The target is a plasmid maintenance system killer protein from Pseudomonadota. Its site consists mainly of two helical stretches and the loop between them, and the binder is an antibody Fv.

Target sequence: MIISFRHAGLQAFFETGSKARIRPDHAARLRRILGVLDGASSIEQVRIPGYDLHKLGGNLAEFWSVKVNGNWRVIFRFDAGEVELVDYLDYH

Starting binder: VH: QVQLVQSGAEVKKPGASVKVSCKGSGYTFTDYDMHWVRQAPGQRLEWIGEIFPPRNHARYNQKFKGRVTLTVDISASTAYMELSSLRSEDTAVYYCARDGEPANTIYIWGQGTLVTVSS VL: DVVMTQSPLSLPVTPGEPASISCRSSQSLVNSYGYTALNWYLQKPGQSPQLLIYGASKRASGVPDRFSGSGSGTDFTLKISRVEAEDVGVYYCMQDKNDRYTFGQGTKVEIK

Backbone model:
Amino acid sequence: MIISFRHAGLQAFFETGSKARIRPDHAARLRRILGVLDGASSIEQVRIPGYDLHKLGGNLAEFWSVKVNGNWRVIFRFDAGEVELVDYLDYH
Amino acid sequence: QVQLVQSGAEVKKPGASVKVSCKGSGYTFTDYDMHWVRQAPGQRLEWIGEIFPPRNHARYNQKFKGRVTLTVDISASTAYMELSSLRSEDTAVYYCARDGEPANTIYIWGQGTLVTVSS
Amino acid sequence: DVVMTQSPLSLPVTPGEPASISCRSSQSLVNSYGYTALNWYLQKPGQSPQLLIYGASKRASGVPDRFSGSGSGTDFTLKISRVEAEDVGVYYCMQDKNDRYTFGQGTKVEIK
């Protein structure tokens, strides 16, 4: 279950379907990723072909990353079946 | 094959309501927004609103806000548009339309439902 | 509200010849991510609309390469390099910026 977001535009998209503060060409992919995250009870349920799921290091230890498109990622913390601090960003 | 099949034509009197259904098949219903668009005779296409099935959240063209209600039945993969306080200028073909990849805009259209409002 | 204005409103064409349709928006259609929220649809006689072009210039799946879109900001063009009999119908531009959806008046293309 998703319980919090860092990215307000992605939160609005998740809660209302608003595309105003995301890339519209990512909408379908983001909808699928967020659906998987919201339904996940274990991190292994997020290990889906094409998602490139991996754990981050450094100051983002405890965060996971999944691929949206190109360099864009959704990152999140996973703890006890809860998905938190969901963010959406472009990795150069 | 993705399909949207709409309910049949309706004839209504001014002041009545109409509810048009749109059944989706060939895709996961909660993965996509459903739009409603109308076309009065000889007029341009006019967006009515959209509904986001996972959260049951709708957005409306302000022209119709207060008279239109969009709903979904996820278990039946069906979207509904209800338009109340009908007027003769509401006579139009009403379309449902799903968004989709790669465009992520209005993409797959139903066959249309003619709603005729006559006094 | 964004106003979409098409020109011409009626376009008689000879098969095999090119056709060009203009669409102008009252506001820039480029969003904060650089995406251009301009789309083109064809409504053939007796049919539902079908998507031809999205993002100003990208062809939808199954759309022949004789259809091309171009333009920037507020001025957009749809071109058909060689009109075929099956291309008759009404062409609409549509903007989808900021969760709003606005169609142009339509351009009726018909064989003369």
């Amino acid at each position: 279950m998703i319980i919090s977001f860092r990215h307000a535009g992605l939160q609005a998209f998740f809660e209302t379907g608003s595309k105003a503060r995301i890339r519209p060409d990512h909408a379908a992919r983001l909808r699928r990723i967020l659906g998987v995250l919201d339904g996940a009870s274990s991190i292994e349920q997020v290990r889906i072909p094409g998602y490139d799921l991996h754990k981050l290091g450094g100051n983002l230890a405890e965060f996971w990353s999944v691929k949206v498109n190109g360099n864009w990622r959704v990152i999140f913390r996973f703890d006890a079946g809860e998905v938190e601090l969901v963010d959406y960003l472009d990795y150069h | 094959q993705v399909q949207l099949v709409q309910s049949g034509a309706e004839v209504k009197k001014p002041g009545a309501s109409v509810k048009v259904s749109c059944k989706g098949s060939g895709y996961t219903f909660t993965d996509y927004d459903m739009h409603w668009v109308r076309q009065a005779p000889g007029q341009r296409l006019e967006w009515i609103g959209e509904i986001f099935p996972p959260r049951n959240h709708a957005r409306y063209n302000q022209k119709f806000k207060g008279r239109v209600t969009l709903t979904v039945d996820i278990s039946a993969s069906t979207a509904y548009m209800e338009l109340s306080s009908l007027r003769s200028e509401d006579t139009a073909v009403y379309y449902c339309a799903r968004d989709g990849e790669p465009a992520n805009t209005i993409y797959i259209w139903g066959q249309g439902t003619l709603v005729t409002v006559s006094s | 509200d964004v106003v979409m204005t098409q020109s011409p409103l009626s376009l008689p064409v000879t098969p095999g010849e090119p056709a060009s349709i203009s669409c102008r928006s009252s506001q820039s259609l480029v969003n904060s991510y650089g995406y251009t929220a301009l789309n083109w649809y064809l409504q053939k006689p007796g049919q539902s609309p079908q998507l031809l072009i999205y993002g100003a210039s990208k062809r939808a799946s199954g759309v022949p390469d004789r259809f091309s879109g171009s333009g920037s900001g507020t001025d957009f063009t749809l071109k058909i390099s060689r009109v075929e009999a099956e291309d008759v119908g009404v062409y609409y531009c549509m903007q989808d910026k900021n969760d709003r959806y606005t169609f142009g008046q339509g351009t009726k293309v018909e064989i003369k």

Every structure and outcome here is a computational prediction, not an assay result. Numbering is sequential along each chain, and binder residues are marked heavy or light. Each mutant is built on and compared with the reference, the best design so far.

## Heavy 55 and 101, light 33

Q: This mutant combines heavy R to G at position 55, heavy E to W at position 101 and light Y to K at position 33. Heavy R55 touches target F14 and E15, and heavy E101 touches target A28. Light Y33 lies against target R21, I22, R23 and W72, hydrogen-bonding to the R21 backbone. Does affinity stay intact?

A: No, predicted affinity drops sharply, and no reliable bound structure emerges. Losing the well-seated tyrosine may matter, but any of the substitutions could be responsible.

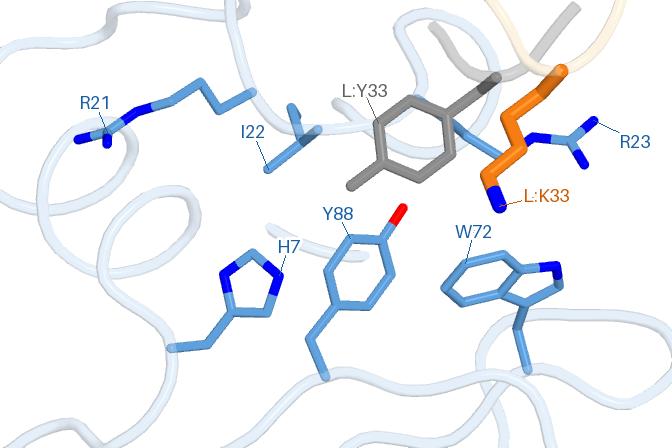
Light Y to K at position 33, with the old side chain gray, the new one orange, and target H7, R21, I22, R23, W72 and Y88 blue. These views use one predicted model apiece and draw its polar contacts as dashes; a bond that most other predictions lack is treated as absent in the text.

## Heavy 55, light 98

Q: Heavy R55 rests against target F14 and E15, while light N98 grazes target A20. With heavy R to L at position 55 and light N to I at position 98, does the binder become less sticky?

A: Yes, far less sticky in the prediction. The binder cannot be placed with confidence, so there are no contacts to explain why.

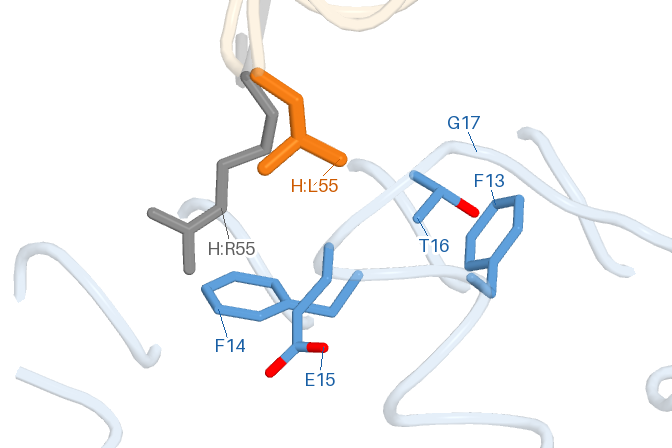
Heavy R to L at position 55, laid onto the reference pose beside target F13 through G17.

## Heavy 104

Q: Heavy N104 hydrogen-bonds to target K19 and the backbone of target P24, D25 and A28. Any binding benefit from N to S at position 104?

A: Yes, a predicted benefit, and this becomes the reference. Heavy S104 bonds to target K19 and the P24 backbone. It makes fewer contacts, so perhaps the smaller side chain simply fits with less strain.

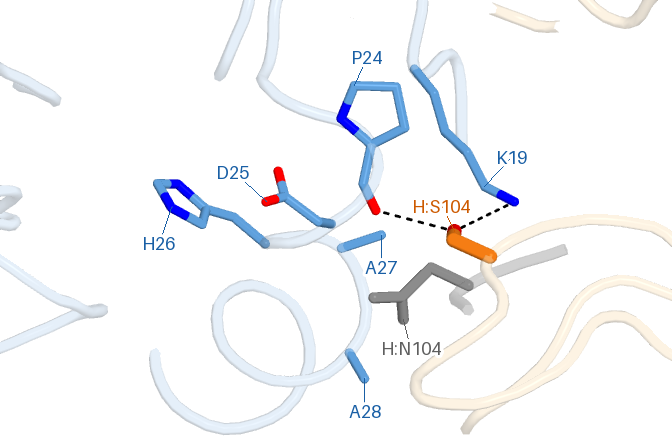
Heavy N to S at position 104, with target K19 and P24 through A28.

## Heavy 101

Q: Heavy E101 touches target A28 and now forms a salt bridge with target R32. Is E to Y at position 101 expected to enhance or reduce affinity?

A: It is expected to reduce it. The tyrosine only brushes target A28, and heavy S104 shifts from target P24 toward K19. The lost charge pairing is the likely cost.

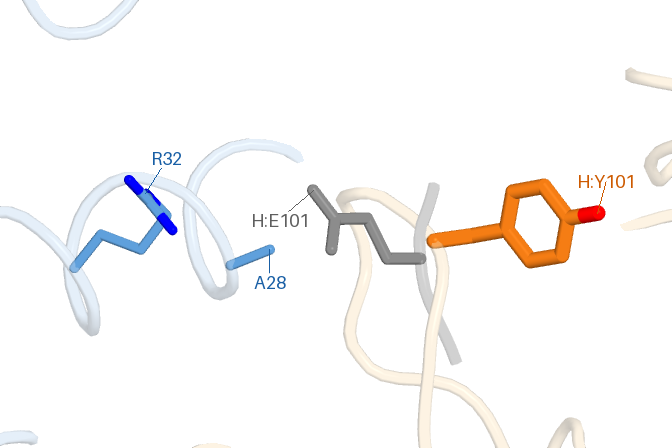
Heavy E to Y at position 101, with target A28 and R32.

## Light 99

Q: Light D99 hydrogen-bonds to target S18 and the K19 backbone. Could D to Y at position 99 give a tighter hold?

A: No, the predicted hold is much looser, with no dependable pose. A bulky ring probably cannot replace a compact hydrogen-bond acceptor against this loop.

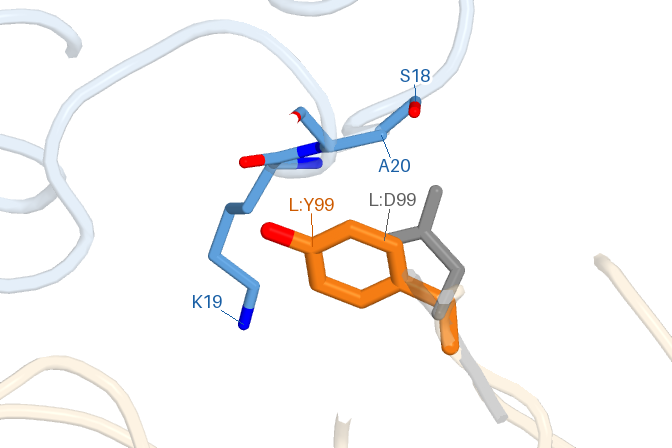
Light D to Y at position 99, with target S18, K19 and A20.

## Heavy 57

Q: Heavy H57 leans on target T16. Would H to Y at position 57 be expected to raise or lower binding?

A: Neither; predicted binding is about the same, and the reference stays. Tyrosine also rests on target T16, suggesting that either ring serves.

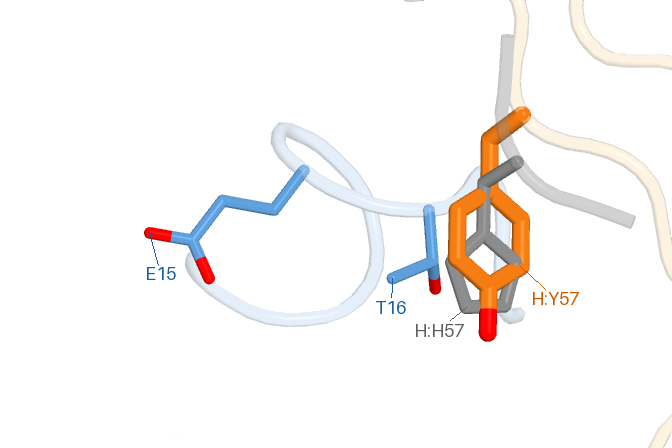
Heavy H to Y at position 57, with target E15 and T16.

## Heavy 30 and 32

Q: Heavy T30 has no lasting target contact, and heavy Y32 skims target R31 and R32. Do T to Q at position 30 and Y to K at position 32 leave affinity unchanged?

A: No, predicted affinity actually increases, and both are carried forward. The heavy Q30 backbone bonds to target R31, while heavy K32 grazes target A28 and R31. Heavy F52 and R55 gain contacts with target F14, although heavy D99 loses its salt bridge to target R31 and heavy S104 leaves target P24. The loops may settle better overall, but neither substitution can take sole credit.

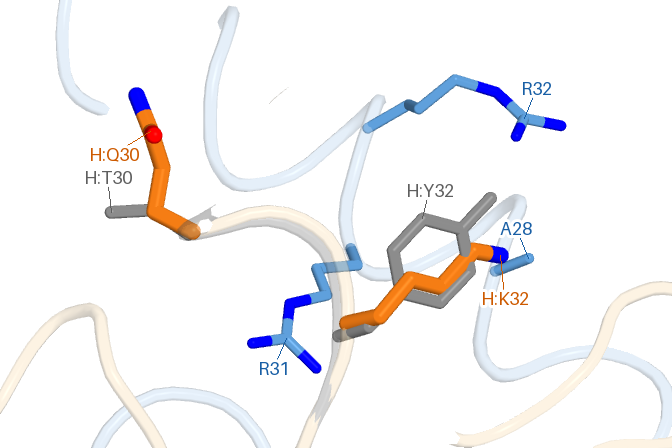
Heavy T to Q at position 30 and Y to K at position 32, with target A28, R31 and R32.

## Heavy 52, light 101

Q: Heavy F52 covers target F14 through G17 and R31, and light Y101 just reaches target K19. With heavy F to Y at position 52 and light Y to L at position 101, is the binder less sticky?

A: Yes, it is predicted to be less sticky. Heavy Y52 bonds to the target F14 backbone but covers less of the patch, light L101 makes no stable contact, and heavy Q30 loses its bond. The new hydrogen bond apparently cannot offset these losses.

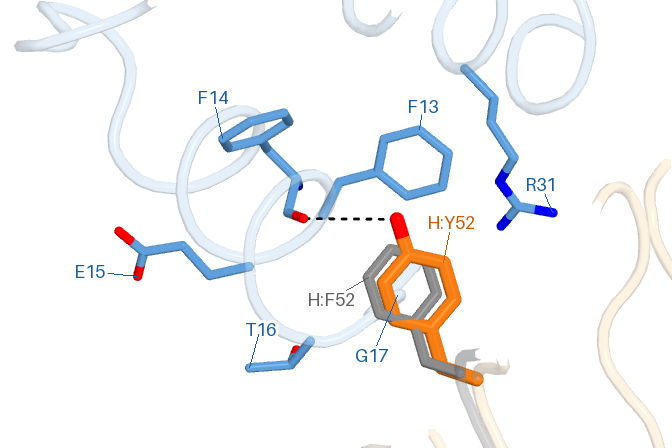
Heavy F to Y at position 52, with target F13 through G17 and R31.

## Heavy 30 and 59

Q: Heavy Q30 bonds through its backbone to target R31, while heavy R59 bonds to target T16 and G17 and touches S18. Any benefit from Q to Y at position 30 with R to H at position 59?

A: None; the pair is a large predicted liability. Neither new residue keeps hold of the target. Histidine is probably too short to reproduce arginine's bonds, though the tyrosine may also hurt.

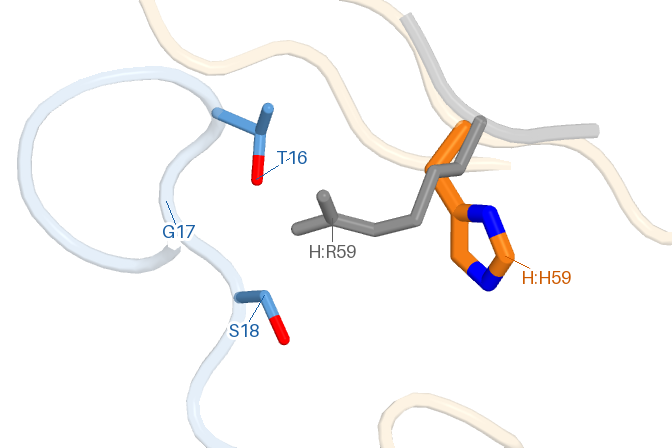
Heavy R to H at position 59, with target T16, G17 and S18.

## Heavy 55

Q: Heavy R55 touches target F14 and E15 and bonds to the F14 backbone. Is R to K at position 55 expected to enhance or reduce affinity?

A: It is expected to do neither, so the reference stays. Lysine keeps only the target E15 contact, heavy Q30 loses its bond, and heavy S104 regains target P24. Another long, positive side chain seems sufficient.

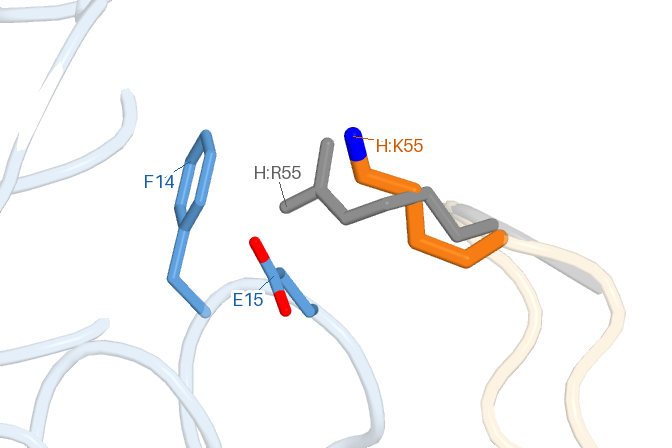
Heavy R to K at position 55, with target F14 and E15.

## Heavy 31 and 59

Q: The heavy D31 backbone bonds to target R31, and heavy R59 engages target T16 through S18. Could D to G at position 31 and R to S at position 59 tighten the hold?

A: No, the modelled hold is far looser. Glycine only skims target R31, serine makes no lasting contact, and heavy Q30 and R55 lose their hydrogen bonds. Suspicion again falls on removing heavy R59, although that change is never tested alone.

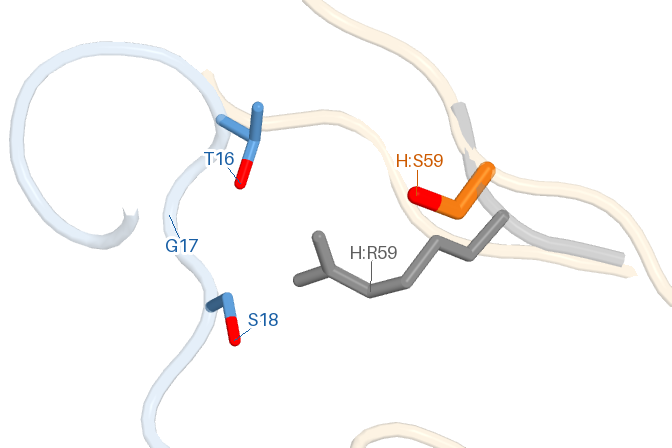
Heavy R to S at position 59, with target T16, G17 and S18.

## Heavy 55, light 35

Q: Heavy R55 engages target F14 and E15, and light Y35 sits against target P24. Would heavy R to V at position 55 with light Y to L at position 35 raise or lower binding?

A: Lower it greatly, the prediction says, and no trustworthy pose results. Valine may lack the reach and charge of arginine or lysine, but the leucine could contribute.

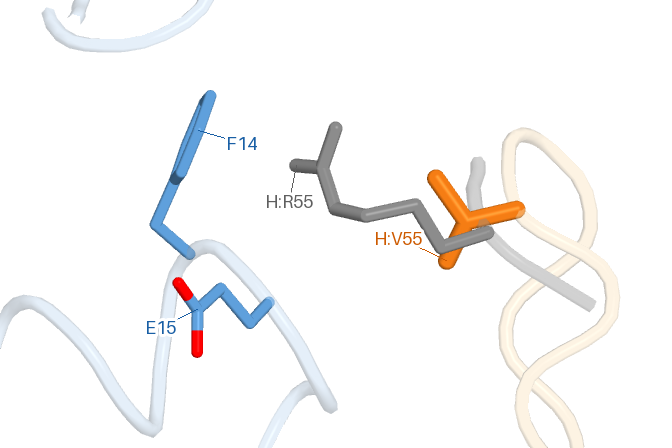
Heavy R to V at position 55, laid onto the reference pose beside target F14 and E15.

## Heavy 55, light 33 and 101

Q: Heavy R55 meets target F14 and E15, light Y33 nestles against target R21 through R23 and W72, and light Y101 grazes target K19. Is affinity intact after heavy R to F at position 55, light Y to F at position 33 and light Y to Q at position 101?

A: No, computed affinity falls steeply, and the pose is uncertain. Light F33 lacks the hydroxyl that presumably bonds to the target R21 backbone, one of several possible causes.

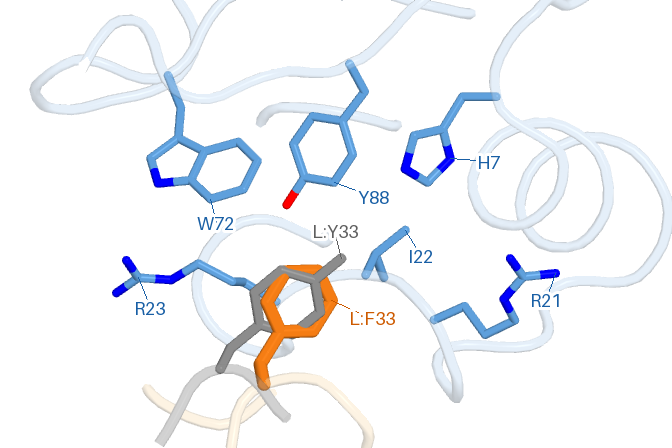
Light Y to F at position 33, with target H7, R21, I22, R23, W72 and Y88.

## Heavy 52 and 101

Q: Heavy F52 spans target F14 through G17 and R31, while heavy E101 touches target A28 and pairs with R32. With F to E at position 52 and E to D at position 101, does the binder become less sticky?

A: Yes, much less sticky as modelled. Heavy E52 gains a salt bridge to target R31 but gives up the ring's packing. Heavy D101 keeps target A28 but loses R32, probably because it is shorter. Either loss could drive the result.

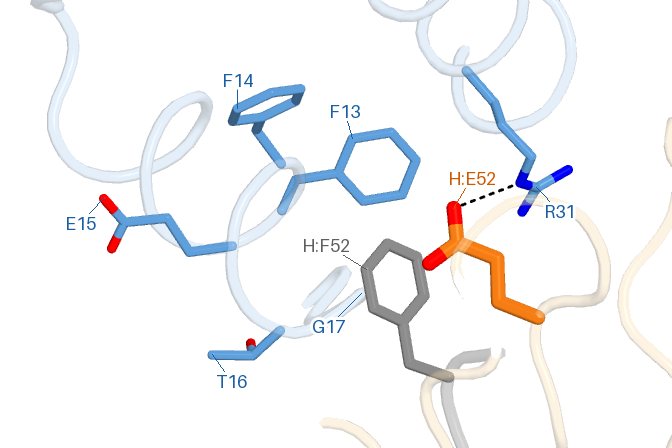
Heavy F to E at position 52, with target F13 through G17 and R31.

## Heavy 55, light 35 and 37

Q: Heavy R55 contacts target F14 and E15, light Y35 touches target P24, and light A37 has no regular partner on the target. Any benefit from heavy R to K at position 55, light Y to N at position 35 and light A to H at position 37?

A: Yes, a predicted benefit, and this becomes the reference. Heavy K55 lies against target F14 and E15, while light N35, light H37 and heavy S104 gather around target P24. Since the lysine alone is about neutral, the light substitutions probably supply the gain by enclosing the proline.

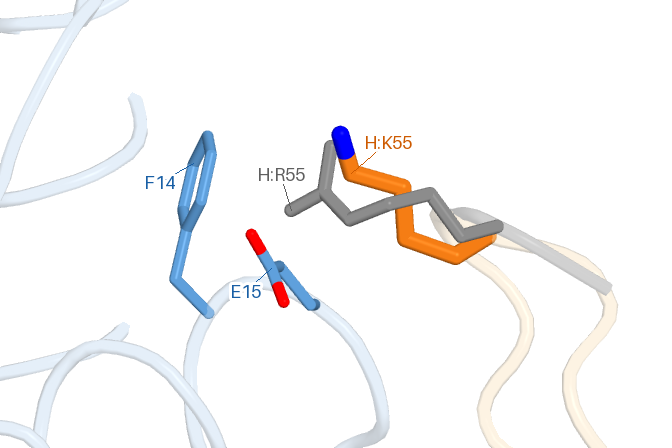
Heavy R to K at position 55, with target F14 and E15.

## What this target wants

The best design carries heavy Q30, K32, K55 and S104 with light N35 and H37. It is predicted to bind far better than the start, with a confidently modelled interface.

Final binder: VH: QVQLVQSGAEVKKPGASVKVSCKGSGYTFQDKDMHWVRQAPGQRLEWIGEIFPPKNHARYNQKFKGRVTLTVDISASTAYMELSSLRSEDTAVYYCARDGEPASTIYIWGQGTLVTVSS VL: DVVMTQSPLSLPVTPGEPASISCRSSQSLVNSYGNTHLNWYLQKPGQSPQLLIYGASKRASGVPDRFSGSGSGTDFTLKISRVEAEDVGVYYCMQDKNDRYTFGQGTKVEIK

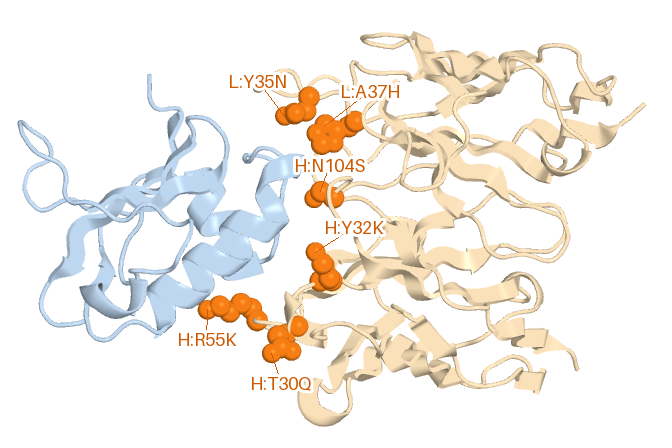
The final complex, with the target pale blue, the binder pale orange and side chains that differ from the start as orange spheres.

The predictions favor acidic partners for the target's positive charges: heavy D33 for target R31, heavy D99 for target K19 and heavy E101 for target R32. Along target F14 through K19, they favor phenylalanine at heavy 52, arginine or lysine at heavy 55, histidine or tyrosine at heavy 57, and hydrogen bonds from heavy R59 and light D99. Farther along, they favor light Y33 beside target R21 and W72, and a small serine at heavy 104 joining light N35 and H37 around target P24.

The clearest thing to avoid is tyrosine in place of light D99 or heavy E101. Mutants that replace heavy F52, heavy R59 or light Y33, or remove the charge at heavy 55, also fare poorly in the predictions, though always alongside other substitutions.